# Designing an antibody Fv against an EthD family reductase

The target is an EthD family reductase from Catalinimonas.

Target sequence: MSKVVFIIFRKAGFSHEDCIAELRSDRHISIVSKVKGLNKEILNDVKPNANPNAPDAIGELWFDHDEAMTLAMSSPEMVAANEDASTFLDMEKTYAVMVDEYDNMG

Starting Fv, with heavy chain (HC) and light chain (LC) each numbered sequentially: VH: QVQLQQPGAELVKPGASVKVSCKASGYDFKYSLIYWVKQRPGQGLEWIGRILPYVGETNYNQKFKGKATLTVDKSSSTAYMQLSSLTSEDSAVYYCAIGDIMIFALVLYWGQGTSVTVSS VL: DIVMTQSQKFMSTSVGDRVSVTCKASQNIGRILAWYQQKPGQSPKALIYSATNRKSGVPDRFTGSGSGTDFTLTISNVQSEDLAEYFCQQLTSEVITFGAGTKLELK

Folding the sequences together gives this model.
């Protein structure tokens, strides 16, 4: 399994709670669900904290393998998802990384 | 910072081929689409094609099939566009551009352009 | 292919004026439209993405509006350094298309 991890920051003028509501909205979810090869989407709502650099959320998109992930991230369906996100996220602060996962206890 | 380095100029003869380089830095080369765009004076901008370096997948504007061939060298983070059977109609500025994965295909980051001049 | 039409090839203006550059898509592209500035001898510079979002570092006198098929780039309080060509771009599919451009000229 391969995943993309998003470090998510809200757009100026949005509260943390508004940003989370947009990410969880049926509108946004239905657009993201059209991304081909997507096995699951996980949203981590970042708890209140004093760190001024903390993101609002950490998102995860999961795929079968790196090829499927790379093709999906370059797809028109992902462009549409990013366009929707641009209405409520700070797209210049938000970034994504592709990661290798190690389960050190499993 | 994303940087796309292209040679400034290429002078070539009709009927020959030229290979224009685009060396990328400041991002993960293999995961971002690389676009190639042609600009002739007074003709505007024409999309030539794009390549996804990780898998080598290409998509070409039909107008440029048989004219342009896109490749990458992942080890040097360099994309290439080869133009074949050059004529004066191929004289133009050629840009590479990157659609970054996040804000990503919403806007392009452009190289400085390569001026290809086809003359005898 | 989605055709992007900029009906004005040239626009004449004066410093301090307000100008609007228009772009029409041949089909609904939602908000997936970018605006670029290109000065002579330079590569294109991104101004606006997603139809209305200004890139950081772009002066606030540049604003984008519209959705669907009709889009506008507005330059308020035009400055002499705004003398350039402006074009729109769509990316709703794997094929990118550009408007033909609008050259802004000072009187």
């Amino acid at each position: 399994m391969s995943k993309v991890v998003f470090i998510i920051f809200r757009k100026a003028g949005f509260s943390h709670e508004d940003c989370i509501a947009e990410l969880r909205s049926d509108r946004h979810i239905s657009i993201v669900s059209k991304v081909k090869g997507l096995n699951k989407e996980i949203l981590n709502d970042v708890k209140p904290n004093a760190n001024p650099n903390a993101p609002d959320a950490i998102g995860e998109l999961w795929f079968d393998h790196d090829e499927a992930m790379t093709l999906a991230m370059s797809s028109p369906e992902m462009v549409a998802a990013n366009e929707d996100a641009s209405t409520f996220l700070d797209m210049e602060k938000t970034y994504a990384v592709m990661v290798d996962e190690y389960d050190n206890m499993g | 910072q994303v940087q796309l380095q292209q040679p400034g100029a290429e002078l070539v003869k009709p009927g020959a081929s030229v290979k224009v380089s685009c060396k990328a830095s400041g991002y993960d080369f293999k995961y971002s689409l690389i676009y190639w765009v042609k600009q002739r004076p007074g003709q505007g901008l024409e999309w030539i094609g794009r390549i996804l370096p990780y898998v080598g997948e290409t998509n070409y504007n039909q107008k440029f099939k048989g004219k342009a061939t896109l490749t990458v060298d992942k080890s040097s983070s360099t994309a290439y566009m080869q133009l074949s059977s050059l004529t004066s109609e191929d004289s133009a500025v050629y840009y590479c551009a990157i659609g970054d994965i996040m804000i990503f295909a919403l806007v392009l980051y452009w190289g400085q352009g390569t001026s290809v001049t086809v003359s005898s | 292919d989605i055709v992007m039409t900029q009906s004005q090839k040239f626009m004449s203006t004066s410093v301090g004026d307000r100008v609007s550059v228009t772009c029409k898509a041949s089909q609904n592209i939602g908000r997936i439209l970018a605006w670029y500035q290109q000065k002579p001898g330079q590569s294109p510079k991104a101004l606006i993405y997603s139809a209305t979002n200004r890139k950081s570092g772009v002066p606030d006198r540049f604003t984008g509006s519209g959705s669907g098929t009709d889009f506008t780039l507005t330059i308020s309080n035009v400055q002499s350094e705004d003398l350039a060509e402006y074009f729109c771009q769509q990316l709703t599919s794997e094929v990118i298309t550009f408007g033909a451009g609008t050259k802004l000229e000072l009187k």

Every structure and every effect on binding here is a computational prediction, not a measurement.

## 1. HC L52Y + LC K55Y + LC L91W

Problem: The starting Fv is our first template. HC L52, in CDR-H2, rests on target T70 and L71, while LC K55 (CDR-L2) and LC L91 (CDR-L3) graze target E92 and V79, respectively. May I ask whether this candidate is predicted to bind less or more avidly?

Solution: Less avidly, so the template stays. HC Y52 adds target E67 and LC W91 reaches target S74, S75 and V79, but the pose shifts and LC R31 loses its salt bridge to target E83. The added bulk may displace the Fv.

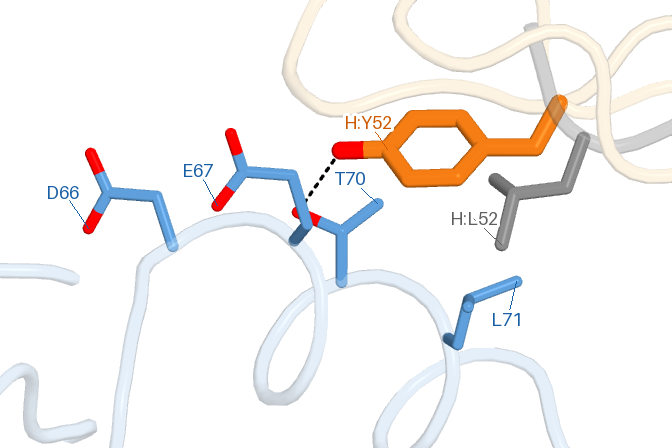
HC L52Y near target D66, E67, T70 and L71, with the old binder laid onto the new pose, the old side chain gray, the new orange and the target blue. Each close-up shows one of several predicted models, with close polar atoms joined by dashes; the text goes by what most predictions agree on, which may be fewer bonds.

## 2. HC L52Y + HC Y54S + HC I103V

Problem: In CDR-H2, HC L52 meets target T70 and L71, and HC Y54 covers target D66, E67 and T70. HC I103, in CDR-H3, touches target M91. Would you kindly tell me whether to expect a gain or a loss?

Solution: Seemingly a large loss, and the template stands. No reliable pose emerges, so contacts cannot explain the result.

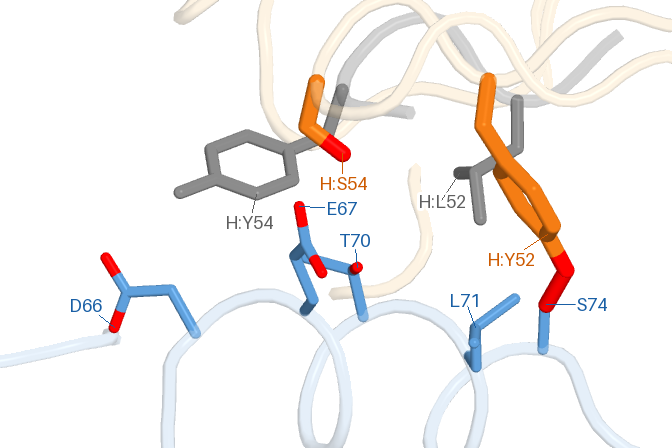
HC L52Y + HC Y54S near target D66, E67, T70, L71 and S74.

## 3. HC F104L + LC G30R

Problem: HC F104, in CDR-H3, only brushes target N82, and LC G30, in CDR-L1, has no lasting contact. Could you advise me whether these mutations weaken or strengthen the predicted grip?

Solution: They strengthen it, and this candidate becomes the template. HC L104 settles among target F6, N82, M91, T94 and Y95, while LC R30 forms a salt bridge with target E83. A flexible leucine probably fits this largely nonpolar site better than a rigid ring, though the new charge pair could matter too.

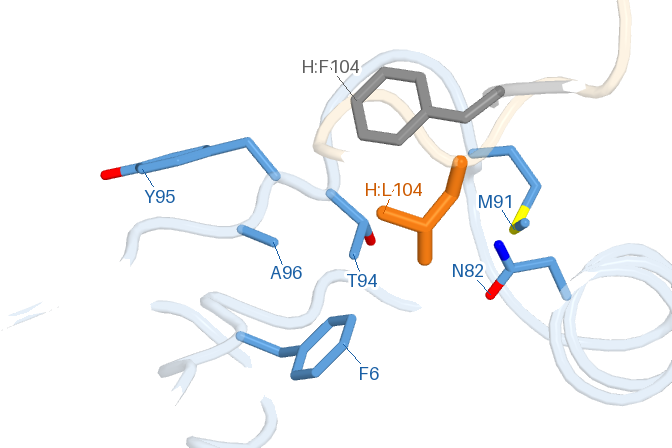
HC F104L near target F6, N82, M91, T94 and Y95, with the old binder laid onto the new pose.

## 4. HC R50Y + HC L104W + HC L106V

Problem: HC L104 occupies the site by target F6 and M91. HC R50 (CDR-H2) grazes target S74, and HC L106 (CDR-H3) grazes target V79. Is this candidate expected to bind less or more avidly?

Solution: Less avidly, so we keep the template. HC W104 lies against target M73 and S74 instead, and neither HC Y50 nor HC V106 holds a contact. Tryptophan may be too large for the leucine's site.

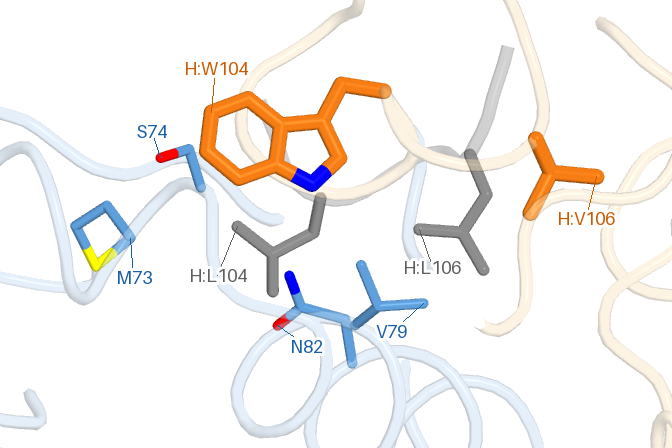
HC L104W + HC L106V near target M73, S74, V79 and N82, with the old binder laid onto the new pose.

## 5. HC L33Q + HC M102F

Problem: HC L33, in CDR-H1, touches target S74. HC M102, in CDR-H3, lies on target strand residues A96 and M98, with a backbone hydrogen bond to A96. In your view, is this a predicted gain or loss?

Solution: Seemingly a gain, and both mutations join the template. HC Q33 keeps target S74. HC F102 gives up the backbone bond but extends to target V4 and M69, suggesting that a ring fills the hydrophobic space between strands and helix better. HC Y31 also gains a hydrogen bond to target D66.

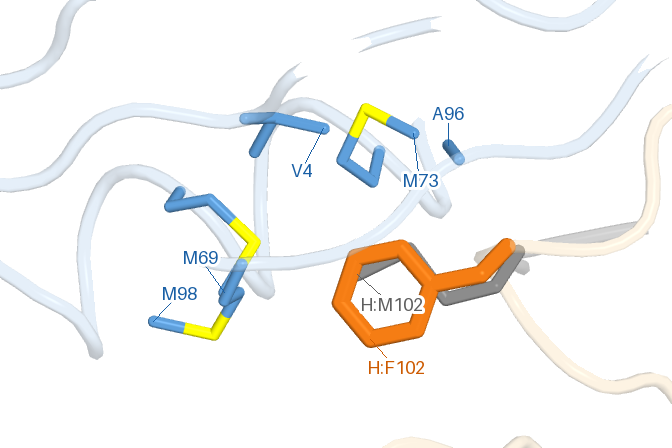
HC M102F near target V4, M69, M73, A96 and M98.

## 6. HC Y31E + HC V55N + HC L106F

Problem: HC Y31, in CDR-H1, hydrogen-bonds to target D66 and leans on target M69 and M98. HC V55, in CDR-H2, meets target E67 and T70, and HC L106 meets target E83. Does the modelled grip weaken or strengthen?

Solution: It weakens sharply, and the template stays. HC E31 and HC F106 find no stable partner, and HC N55 merely skims target L71. Glutamate probably suits neither the target's methionines nor its acidic D66, although the other mutations may share the cost.

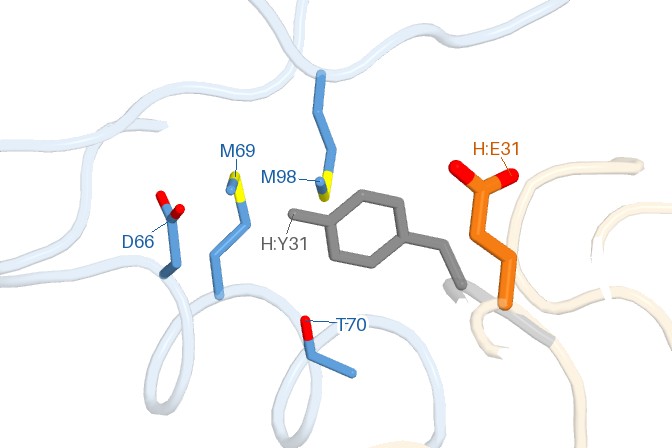
HC Y31E near target D66, M69, T70 and M98.

## 7. LC R30L + LC Y49L + LC S56K

Problem: LC R30 pairs with target E83, framework residue LC Y49 lies against target M91 and E92, and LC S56, in CDR-L2, hydrogen-bonds to target E92. May I ask whether predicted binding becomes less or more avid?

Solution: It is about equally avid, so the template is retained. LC L30 touches target E83 without a salt bridge, and LC L49 and LC K56 disengage. HC L104 gains a backbone hydrogen bond to target N82, but the contacts do not really explain why these losses cost so little.

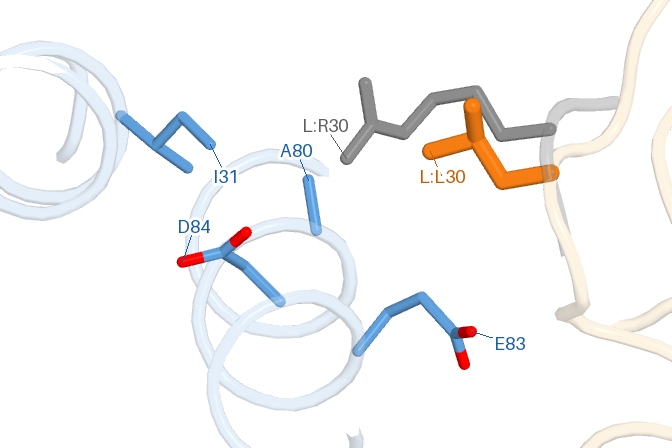
LC R30L near target I31, A80, E83 and D84.

## 8. HC Q33L + HC L106F + LC T92V

Problem: HC Q33 touches target S74, HC L106 touches target E83, and LC T92, in CDR-L3, brushes target P76. Would you kindly say whether to expect a gain or a loss?

Solution: Seemingly a wash, leaving the template unchanged. HC L33 and LC V92 keep their predecessors' contacts, while HC F106 has no steady partner. CDR-H2 gains contact with target T70 and L71, perhaps offsetting what HC Y31 and HC F102 lose at target M69.

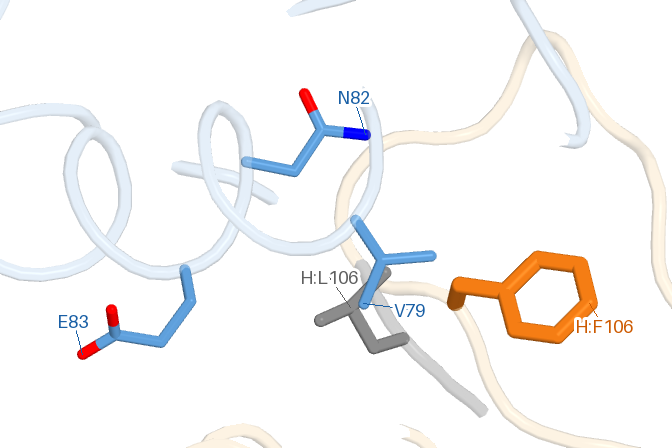
HC L106F near target V79, N82 and E83.

## 9. HC Y31W + HC V55A + LC I32L

Problem: HC Y31 bonds to target D66 beside M69 and M98, HC V55 meets target E67 and T70, and LC I32, in CDR-L1, covers target V79 and E83. Could you advise me how the predicted grip responds?

Solution: It weakens, and we keep the template. HC W31 touches the same residues without the hydrogen bond, HC A55 reaches only target L71, and LC L32 keeps its partners. Losing the tyrosine hydroxyl and shrinking the valine are plausible costs, as is a lost bond from LC S56 to target E92.

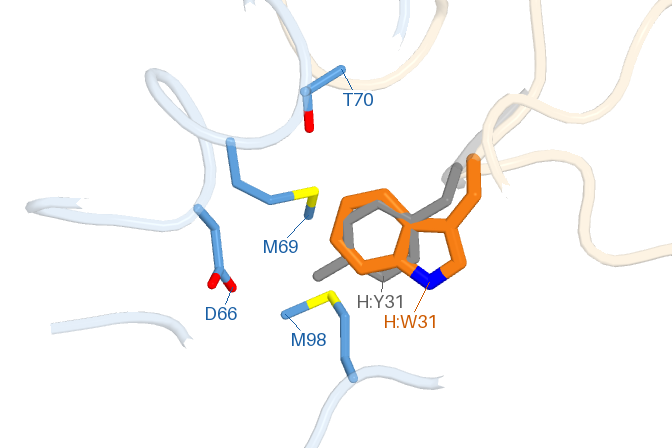
HC Y31W near target D66, M69, T70 and M98.

## 10. HC A105P + HC L106F + LC S93T

Problem: In CDR-H3, HC A105 skims target M91 and E92, and HC L106 touches target E83. LC S93, in CDR-L3, rests on target P76. Is this candidate predicted to bind less or more avidly?

Solution: More avidly, making it the template. HC P105 meets target V79, HC F106 covers target V79 and E83, and HC I103 gains target F6 and M91. LC T93 only grazes target P76. HC F106 found no partner in candidates 6 and 8, so proline may shape the loop to bring the ring into contact.

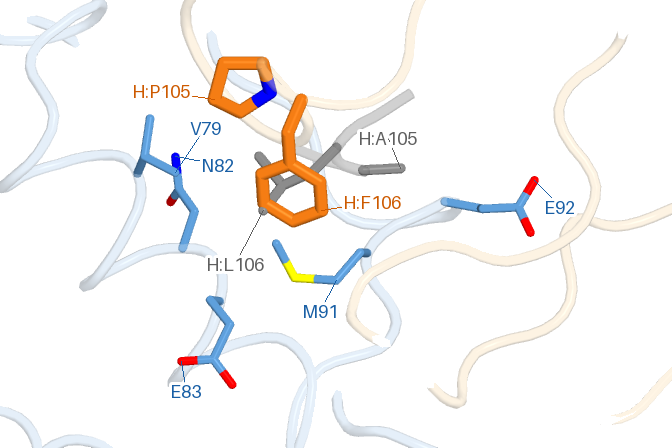
HC A105P + HC L106F near target V79, N82, E83, M91 and E92.

## 11. LC Y49V + LC S56A

Problem: LC Y49 lies against target M91, and LC S56 hydrogen-bonds to target E92 through both backbone and side chain. Would you call this a predicted gain or loss?

Solution: Seemingly a large loss, so the template stands. LC V49 disengages, LC A56 keeps only the backbone bond, and LC N53 loses its bond to the backbone of target S86. Candidate 7 tolerated mutations at both positions, so the cost may depend on the replacements or on the newer template.

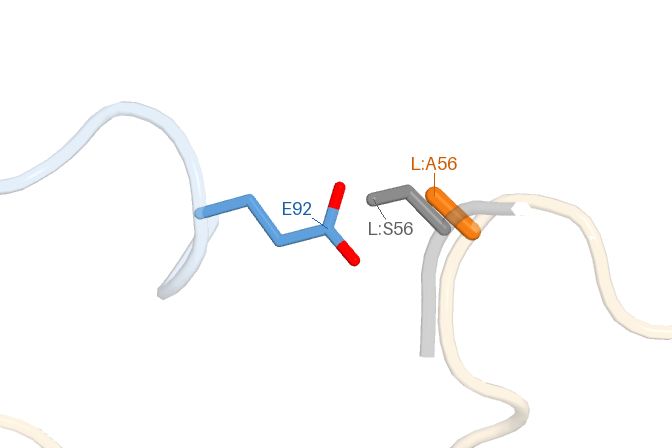
LC S56A near target E92.

## 12. HC Y54L + HC V55I + HC I101L

Problem: Along the target's helix, HC Y54 covers D66, E67 and T70, HC V55 covers E67 and T70, and HC I101, in CDR-H3, covers T70 and M73. Do these mutations weaken or strengthen the computed grip?

Solution: They strengthen it, and all are carried forward. HC L54 retains only target D66, but HC I55 adds target L71, HC L101 adds target M69, and HC F102 gains target F6. Together, the aliphatic side chains probably fit the helix's nonpolar surface more closely.

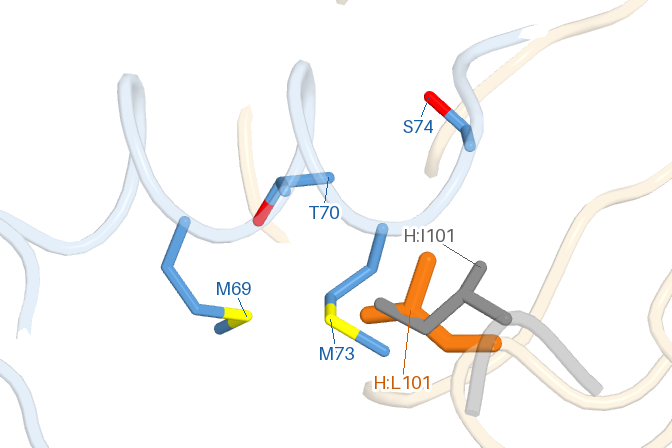
HC I101L near target M69, T70, M73 and S74.

## 13. HC L54R + HC F102W

Problem: HC L54 touches target D66, and HC F102 sits among target V4, F6, M69, M73, A96 and M98. May I ask whether you expect less or more avid binding?

Solution: Less avid, by prediction, and the template stays. HC R54 forms a salt bridge with target D66, but HC W102 loses target F6 and HC L101 loses target M69. The backbone bond to target N82 passes from HC L104 to HC W102. The larger ring may disturb the loop more than a salt bridge can repay.

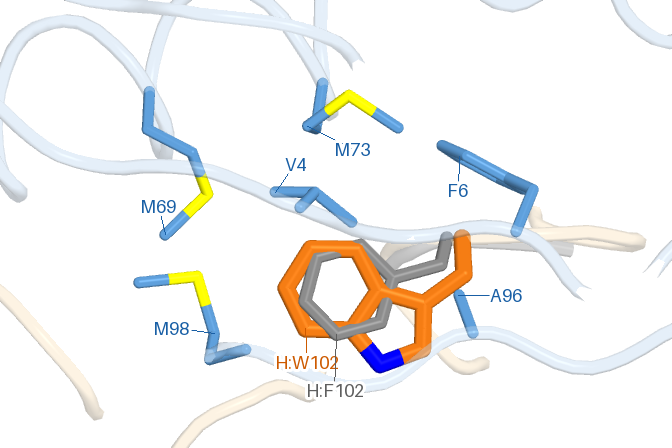
HC F102W near target V4, F6, M69, M73, A96 and M98.

## 14. HC R50H + HC L52D

Problem: HC R50 brushes target S74, while HC L52 rests on target T70 and S74. Would you kindly tell me whether this is a modelled gain or loss?

Solution: Seemingly a large loss, so we keep the template. HC H50 holds no contact, HC D52 only skims target T70, and both HC I55 and HC L101 let go of that threonine. A short, charged aspartate is probably costly to bury against this helix.

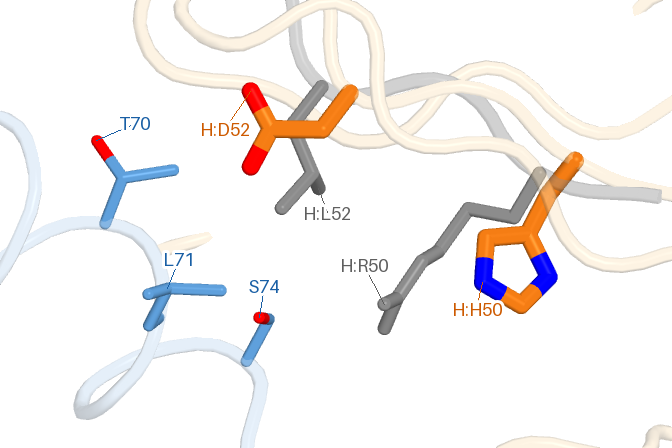
HC R50H + HC L52D near target T70, L71 and S74.

## 15. HC L101M + LC K55D + LC L91V

Problem: HC L101 covers target M69, T70 and M73. LC K55 grazes target E92, and LC L91 grazes target V79. Could you advise me whether the predicted grip weakens or strengthens?

Solution: It weakens greatly, and the template is retained. HC M101 loses target M73, while LC V91 still grazes target V79. LC D55 makes no contact, and its neighbours LC N53 and LC S56 lose their bonds to target S86 and E92. Repulsion between the aspartate and target E92 may push CDR-L2 away.

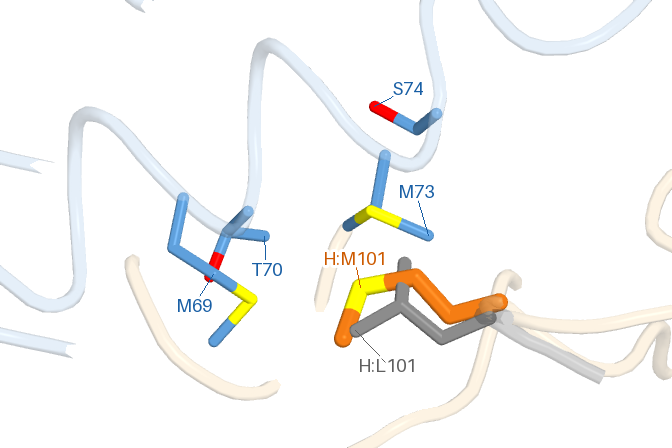
HC L101M near target M69, T70, M73 and S74.

## 16. HC L52I + HC F102Y + HC F106V

Problem: HC L52 meets target T70 and S74, HC F102 fills the hydrophobic site around target V4, F6 and M69, and HC F106 covers target V79. Is this candidate expected to bind less or more avidly?

Solution: Far less avidly, so the template stands. HC I52 keeps only target T70, HC V106 disengages, and HC Y102 loses target V4, F6 and M69 despite gaining a backbone bond to target N82. Its hydroxyl may be unwelcome in so nonpolar a site, though no candidate isolates that effect.

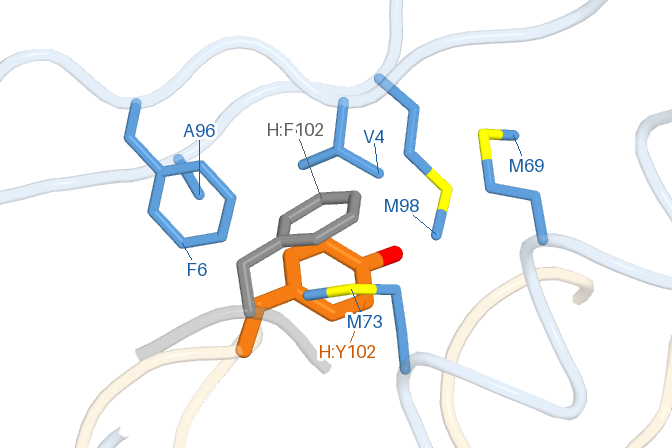
HC F102Y near target V4, F6, M69, M73, A96 and M98.

## What this target wants

Candidate 12 is the best overall, with a confidently modelled interface and far better predicted binding than the start. It carries HC L33Q + Y54L + V55I + I101L + M102F + F104L + A105P + L106F and LC G30R + S93T.

Final sequence: VH: QVQLQQPGAELVKPGASVKVSCKASGYDFKYSQIYWVKQRPGQGLEWIGRILPLIGETNYNQKFKGKATLTVDKSSSTAYMQLSSLTSEDSAVYYCAIGDLFILPFVLYWGQGTSVTVSS VL: DIVMTQSQKFMSTSVGDRVSVTCKASQNIRRILAWYQQKPGQSPKALIYSATNRKSGVPDRFTGSGSGTDFTLTISNVQSEDLAEYFCQQLTTEVITFGAGTKLELK

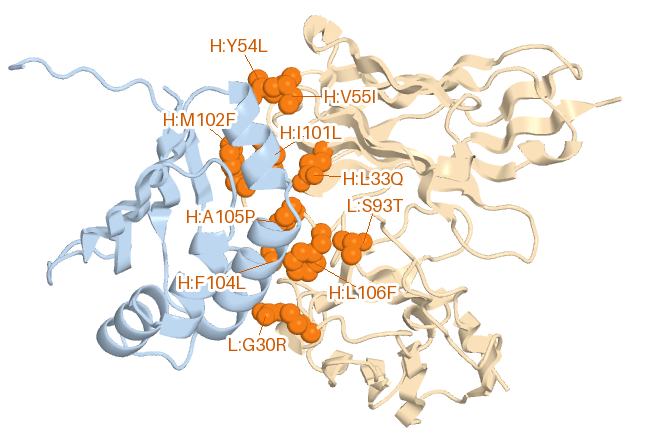
The final complex, with the target pale blue, the binder pale orange and side chains that differ from the start as orange spheres.

Because the mutations came in groups, each single-position preference is an inference. The predictions favor a hydrophobic CDR-H3 at the centre: leucine at HC 101 against target M69, T70 and M73, phenylalanine at HC 102 between that helix and the strands, and isoleucine and leucine at HC 103 and 104 by target M91. Proline at HC 105 accompanies phenylalanine at HC 106 over target V79.

Around this core, they favor tyrosine at HC 31 by target M98 and aliphatic residues at HC 52, 54 and 55 along the helix. The light chain supplies arginines at LC 30 and 31 for target E83, tyrosine at LC 49 for target M91, and small polar CDR-L2 residues that hydrogen-bond to target S86 and E92.

They disfavor candidates with acidic residues at HC 31, HC 52 or LC 55, tyrosine or tryptophan at HC 102, tryptophan at HC 104, or tyrosine at HC 52. Close nonpolar fit appears to count for more than added bulk or an extra salt bridge.